The target is an Hsp20/alpha crystallin family protein from Arthrobacter. Its binding site is mostly a surface of beta strands, bordered by a short helical stretch and an acidic loop.

Target sequence: MVGRGDPLGEMEAGMAVDLYREDDHYILHADLPGLDPGSLTLDVDGQLLTLRGHRTLGDFSGAKWLVRDRRRGLIERHILLGDNVKTADISAHYTCGVLNVLLPVDPDRPRRKIPVRYGSG

Starting binder, a nanobody: QVQLVETGGGLVQAGGSLRLSCAASGSISSIKSMGWFRQAPGKEREFVATILLEFGFPYYADSVKGRFTISRDNGKNMVYLQMHSLKPEDTAIYYCAAADRSPLYREEKYDYWGQGTQVTVSS

Modelled complex:
Amino acid sequence: MVGRGDPLGEMEAGMAVDLYREDDHYILHADLPGLDPGSLTLDVDGQLLTLRGHRTLGDFSGAKWLVRDRRRGLIERHILLGDNVKTADISAHYTCGVLNVLLPVDPDRPRRKIPVRYGSG
Amino acid sequence: QVQLVETGGGLVQAGGSLRLSCAASGSISSIKSMGWFRQAPGKEREFVATILLEFGFPYYADSVKGRFTISRDNGKNMVYLQMHSLKPEDTAIYYCAAADRSPLYREEKYDYWGQGTQVTVSS
């Protein structure tokens, strides 16, 4: 279950994400401007989606900071989905500072219930 | 209202390649998915590949993964199906389809259909 925002939203909302369900898939858009190339990772473990990226900013030797609000280092977001996803069919691309992800739902792989066997012995 | 016209069908030997094109005209700004279905003689129409137009996500049936590539032009009015390593079982009428919603593989969710183009793969 994705939690709702809190009063200190700046601490939680380091990565703005839209996630929505259409017919047979989810679409995710994440605002991730200026990420290091190749640092984006997307992991799905069961129904847990994890986004990670890294931002290395420039050399500011000799600068006197007036404002310094851009996040640096590891940027991470976790989202719990409601369905199993066809992980082999996930596709993603990063353009114009936005990560865009297609997450196809697997309607033929329902959640498995483990049968409990009852017997003597 | 949208019209779809397929081109590029023909006869090709097994192992060969063929490229299908689908041109969309009319109110194409409302279309979110374009894709390909195929129907072999005596069989039901089946999904082949789809591309979600806004973000360019391709999606493929398992039977064609690694052999077929779907793509679109920058204007989003042309969709292509590049077919490689063709097999006799790929023989079918290939239909271009489009939808105002974003279906991937569910045929019943596609709103617009072309007339089809024949692809024949000889052994």

Residues are numbered sequentially along each chain, without an antibody numbering scheme. All structures and outcomes here are computed rather than measured, and real binding may differ. Every mutation is in the binder, and each variant is compared with the parent sequence, meaning the best design so far.

## Histidine at 102

The p.Ser102His variant binds better than the parent sequence: agree or disagree? Disagree; it is predicted to bind worse. In the binder's CDR3 loop, Ser102 hydrogen bonds to target Glu22. With histidine there, the binder cannot be placed reliably, so contacts do not explain the loss.

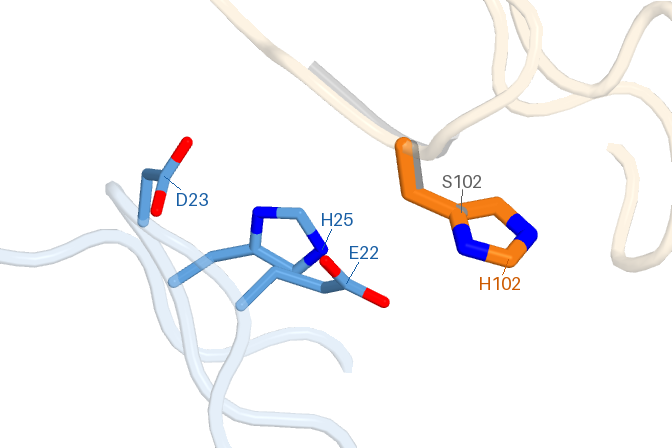
Close-up of p.Ser102His, with the old side chain gray, the new one orange, and target Glu22, Asp23 and His25 blue. Dashes in these pictures mark polar contacts in a single prediction; the text counts only contacts that most of the models share.

## Histidine at 102, serine at 105

Is the binder improved by p.Ser102His with p.Tyr105Ser? It appears not; predicted binding worsens greatly. Besides Ser102, this replaces CDR3's Tyr105, which rests against target Asp24 and Pro107 and makes a backbone hydrogen bond to Asp24. The modelled complex is too uncertain to show what either replacement does.

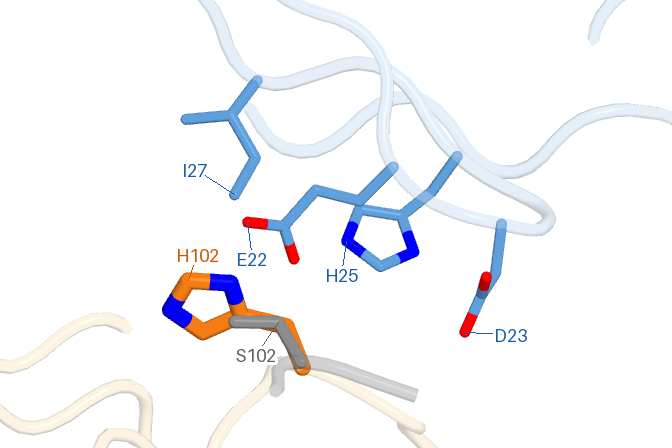
The pair's p.Ser102His mutation beside target Glu22, Asp23, His25 and Ile27.

## Tyrosine at 102

Does p.Ser102Tyr strengthen or weaken the complex? It is expected to weaken it severely. Tyrosine keeps a hydroxyl but holds it much farther from the backbone, which may spoil the hydrogen bond to target Glu22. No dependable structure emerges to check this.

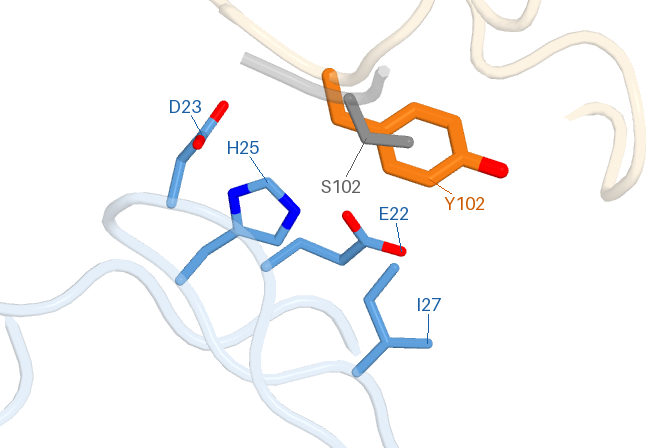
The p.Ser102Tyr mutation with target Glu22, Asp23, His25 and Ile27.

## Leucine at 57

Would p.Phe57Leu strengthen the binder's grip? Yes, predicted binding is far stronger, and this variant becomes the parent sequence. In CDR2, Phe57 lies across target Ile27, Ser91, His93, Asn100, Val101 and Leu102. Leucine keeps the last three and adds target Ala92, while neighbouring binder Pro58 gains packing and a backbone hydrogen bond with target Ser91. A smaller side chain that is still hydrophobic may let the loop settle against the strand.

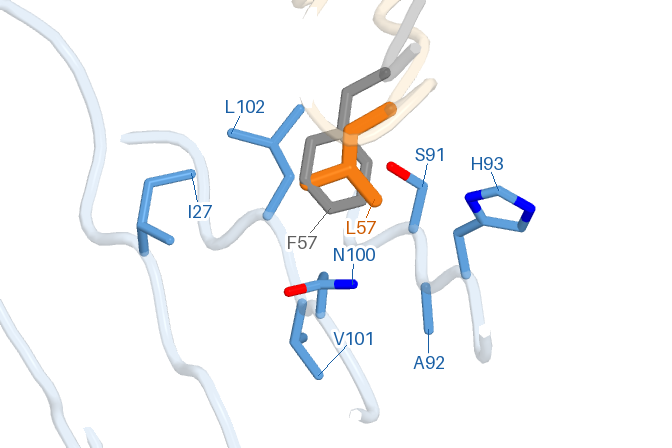
The p.Phe57Leu mutation among target Ile27, Ser91, Ala92, His93, Asn100, Val101 and Leu102.

## Tyrosine at 57, glutamate at 104

Combining p.Leu57Tyr and p.Leu104Glu makes a better binder: agree or disagree? Disagree; modelled binding is far worse. Binder Leu57 sits on the target's strands, and CDR3's Leu104 touches target Asp24, His25, Leu102 and Pro104. Tyrosine may crowd the first site, and glutamate may be repelled by Asp24, but the variant has no trustworthy placement and neither mutation can be singled out.

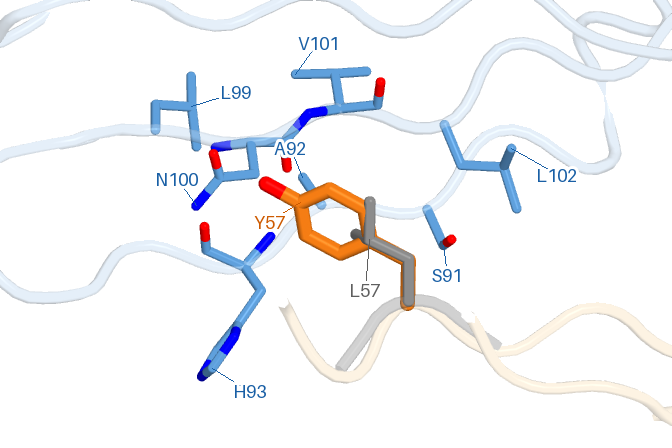
The p.Leu57Tyr mutation, overlaid on the earlier design's pose, with target Ser91, Ala92, His93, Leu99, Asn100, Val101 and Leu102.

## Valine at 52, phenylalanine at 104

Is the binder improved by p.Leu52Val with p.Leu104Phe? Apparently not; computed binding falls sharply. Shortening CDR2's Leu52 removes its contact with target His25. Binder Phe104 still meets target His25, Leu102 and Pro104, but loses leucine's packing and backbone hydrogen bond with target Asp24.

Binder Arg106 gains a salt bridge to that aspartate, while binder Ser102 loses its bond to target Glu22. Both mutations keep hydrophobic character, so shape probably matters at one or both positions.

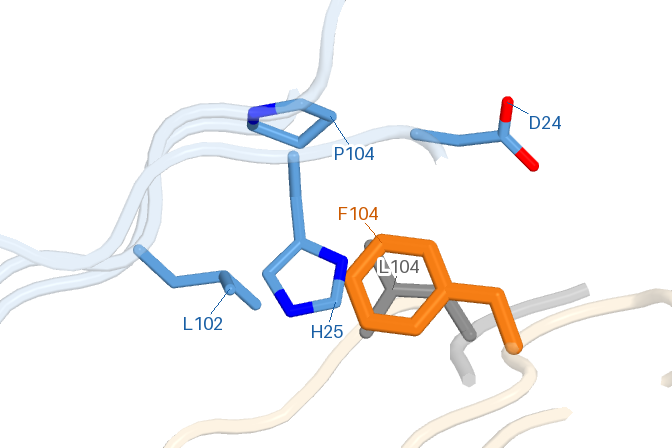
The p.Leu104Phe mutation beside target Asp24, His25, Leu102 and Pro104.

## Threonine at 57, proline at 59

Do p.Leu57Thr and p.Tyr59Pro strengthen or weaken the complex? They weaken it greatly in the prediction. CDR2's Tyr59 hydrogen bonds to target Lys86 and leans on target Asp89 and Pro104. Proline lacks that reach and constrains the backbone, while threonine offers the strands less hydrophobic surface than leucine. Either could matter, but the new contacts cannot be read reliably.

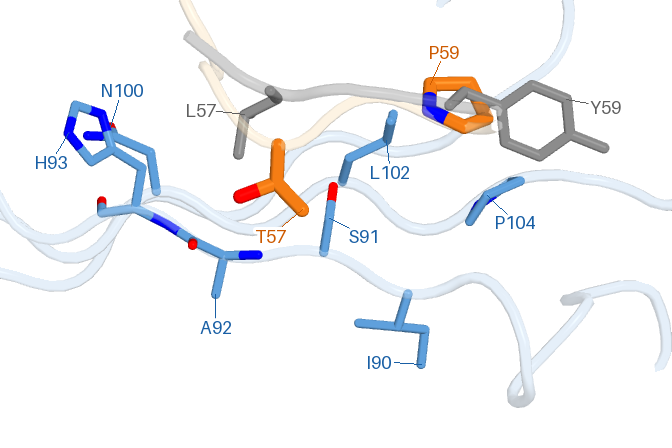
The p.Leu57Thr and p.Tyr59Pro mutations, overlaid on the earlier design's pose, with target Ile90, Ser91, Ala92, His93, Asn100, Leu102 and Pro104.

## Valine at 57

Would p.Leu57Val tighten the grip on the target? No, the predicted grip is much weaker. Where leucine reaches target Ala92, Asn100, Val101 and Leu102, valine reaches only Leu102. Binder Ser102 also loses its hydrogen bond to target Glu22. Valine seems too short to cover this patch.

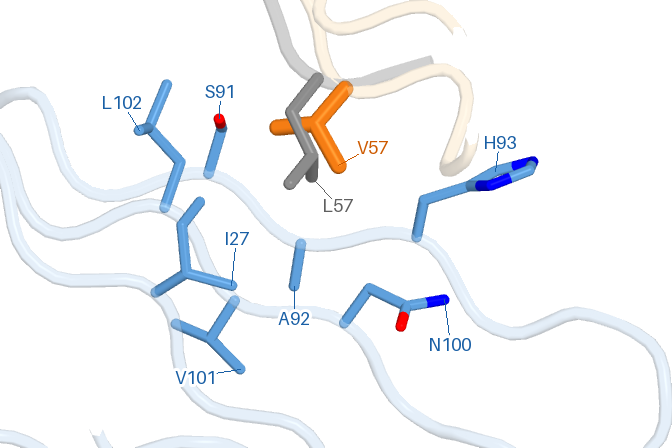
The p.Leu57Val mutation among target Ile27, Ser91, Ala92, His93, Asn100, Val101 and Leu102.

## Histidine at 57

The p.Leu57His variant outperforms the parent sequence: agree or disagree? Disagree; it is expected to bind worse. Histidine keeps much of leucine's packing and adds hydrogen bonds to target Ser91 and His93. However, binder Pro58 loses its packing and backbone bond with Ser91. The new polar contacts may not repay that loss and the cost of shedding water.

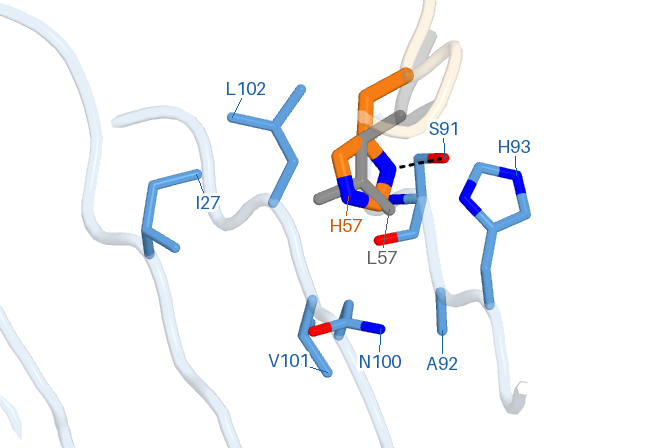
The p.Leu57His mutation among target Ile27, Ser91, Ala92, His93, Asn100, Val101 and Leu102.

## Asparagine at 55

Is the binder improved by p.Phe55Asn? It appears not; modelled binding worsens. CDR2's Phe55 lies against target His29 and Asn100. Asparagine keeps the Asn100 contact and a backbone hydrogen bond to target His93, but loses His29. The bond from binder Ser102 to target Glu22 also goes. This patch seems to prefer a broad nonpolar ring to a small amide.

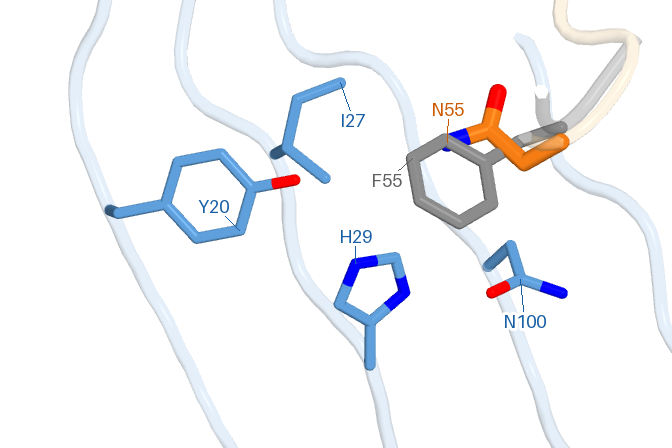
The p.Phe55Asn mutation with target Tyr20, Ile27, His29 and Asn100.

## Serine at 105

Does p.Tyr105Ser alone strengthen or weaken the complex? Neither; predicted binding is about the same, and the parent sequence stays. Serine gives up tyrosine's contacts with target Asp24 and Pro107. Binder Leu104 also leaves Asp24, while binder Tyr59 picks up target Leu102. The ring at binder position 105 apparently contributes little, or its loss is offset.

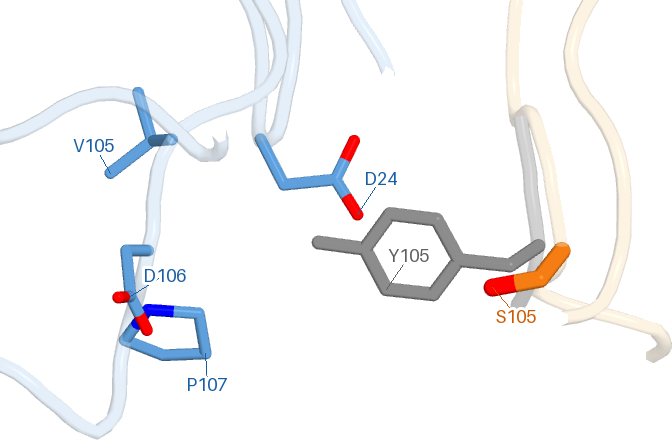
The p.Tyr105Ser mutation with target Asp24, Val105, Asp106 and Pro107.

## Serine at 56, histidine at 102

Would p.Gly56Ser with p.Ser102His strengthen the grip? Yes, computed binding improves, and both mutations join the parent sequence. CDR2's Gly56 only grazes target His93, whereas serine rests against it. Binder His102 keeps the hydrogen bond to target Glu22 and adds packing there.

Binder Phe55 now reaches target Ile27, and binder Arg106 forms a salt bridge with target Asp24, though losses include the bond from binder Tyr59 to target Lys86. Since p.Ser102His alone fares worse in the starting design, its effect may depend on binder Ser56 or Leu57, or Ser56 may outweigh it.

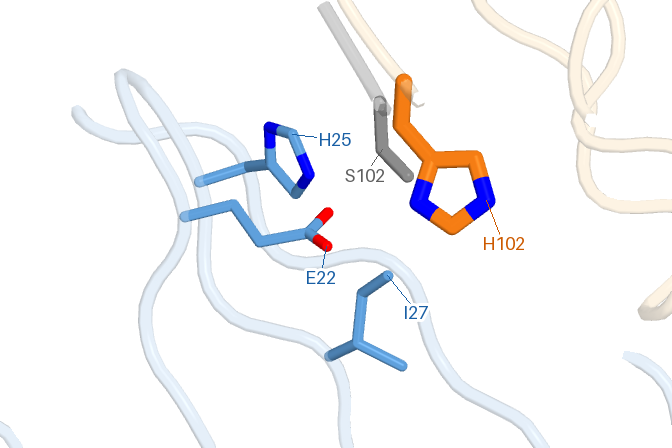
The pair's p.Ser102His mutation beside target Glu22, His25 and Ile27.

## Tryptophan at 57

The p.Leu57Trp variant is a better binder: agree or disagree? Disagree; it is predicted to bind far worse. Tryptophan covers much the same surface as leucine, trading target Ala92 for Ile27. Yet binder Phe55 leaves target Ile27, binder Ser56 leaves target His93, and binder Pro58 loses its backbone bond to target Ser91. The bulky ring probably displaces its neighbours.

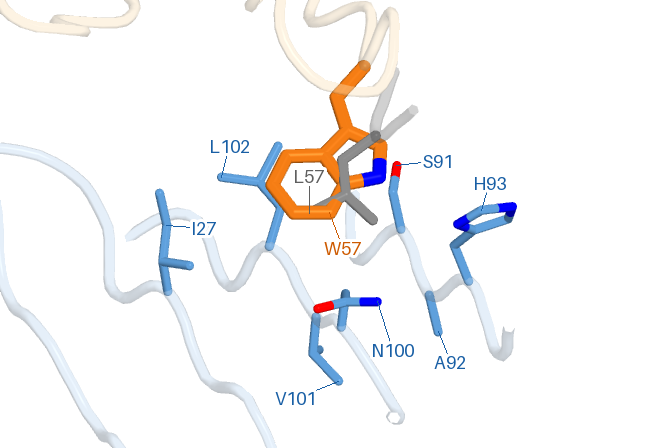
The p.Leu57Trp mutation among target Ile27, Ser91, Ala92, His93, Asn100, Val101 and Leu102.

## Lysines at 55 and 106

Is the binder improved by p.Phe55Lys with p.Arg106Lys? It seems not; expected binding drops steeply. Binder Lys55 retains target His29, Asn100 and the backbone bond to His93, but loses target Ile27, and binder Ser56 slips off His93. In CDR3, Lys106 keeps arginine's salt bridge to target Asp24 without its packing. Lost packing and a charge near hydrophobic Ile27 are plausible causes, though each mutation's share is unknown.

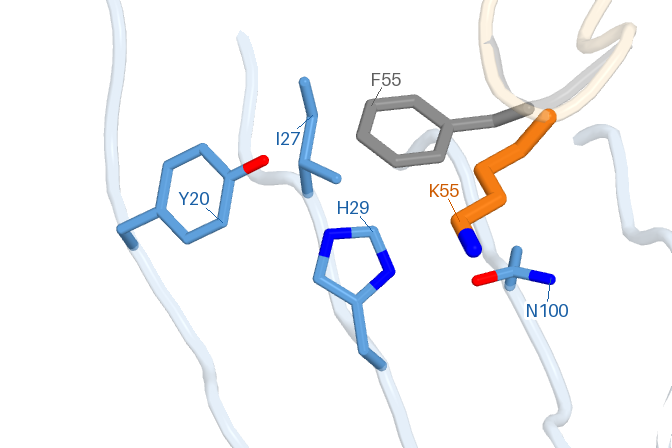
The p.Phe55Lys mutation with target Tyr20, Ile27, His29 and Asn100.

## Glycine at 101, phenylalanine at 102

Do p.Arg101Gly and p.His102Phe strengthen or weaken the complex? They are predicted to weaken it. Glycine removes the salt bridge from CDR3's Arg101 to target Asp23. Phenylalanine touches target Glu22 and Ile27 but cannot make histidine's hydrogen bond to Glu22, and binder Phe55 loses Ile27. Although binder Tyr105 gains a hydrogen bond to target Asp24, this acidic stretch seems better served by its previous polar partners.

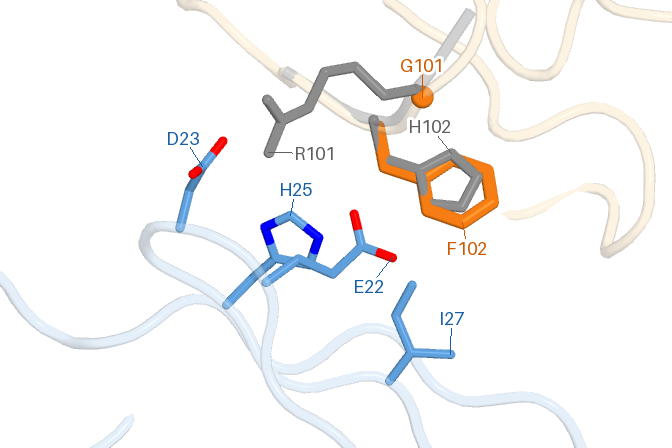
The p.Arg101Gly and p.His102Phe mutations with target Glu22, Asp23, His25 and Ile27.

## The design and its interface

The best design carries p.Gly56Ser, p.Phe57Leu and p.Ser102His. It is predicted to bind far better than the starting nanobody, with a confidently modelled interface.

Final sequence: QVQLVETGGGLVQAGGSLRLSCAASGSISSIKSMGWFRQAPGKEREFVATILLEFSLPYYADSVKGRFTISRDNGKNMVYLQMHSLKPEDTAIYYCAAADRHPLYREEKYDYWGQGTQVTVSS

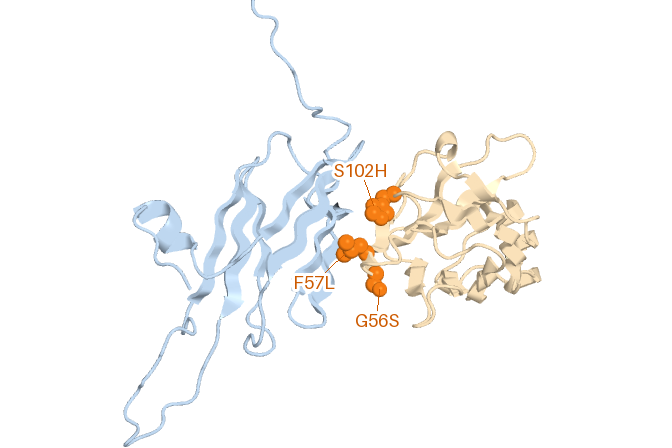
The whole final complex, with the target pale blue, the binder pale orange, and side chains that differ from the start as orange spheres.

What does this target want from a binder? The predictions favor a CDR2 that fits closely against its strands. Leucine at binder position 57 covers the patch around target Ala92 and Leu102 while allowing binder Pro58 its backbone bond to target Ser91. Shorter valine and the rings of phenylalanine, histidine and tryptophan all fare worse. Nearby, the favored binder has nonpolar Phe55 rather than a polar or charged residue, small Ser56 against target His93, and aromatic Tyr59.

At the target's acidic Glu22, Asp23 and Asp24, the predictions favor hydrogen bonding and positive charge, supplied by binder His102, Arg101, Arg106 and Lys109. Binder framework residues Asp62 and Lys65 add salt bridges to target Lys86 and Asp89, respectively. Leucines are best kept at binder positions 52 and 104, whereas 105 tolerates serine. The evidence for binder positions 52, 56, 59, 101, 104 and 106 comes only from paired mutations and is less certain. Above all, the predictions favor avoiding side chains that gain contacts of their own at the expense of their neighbours' fit.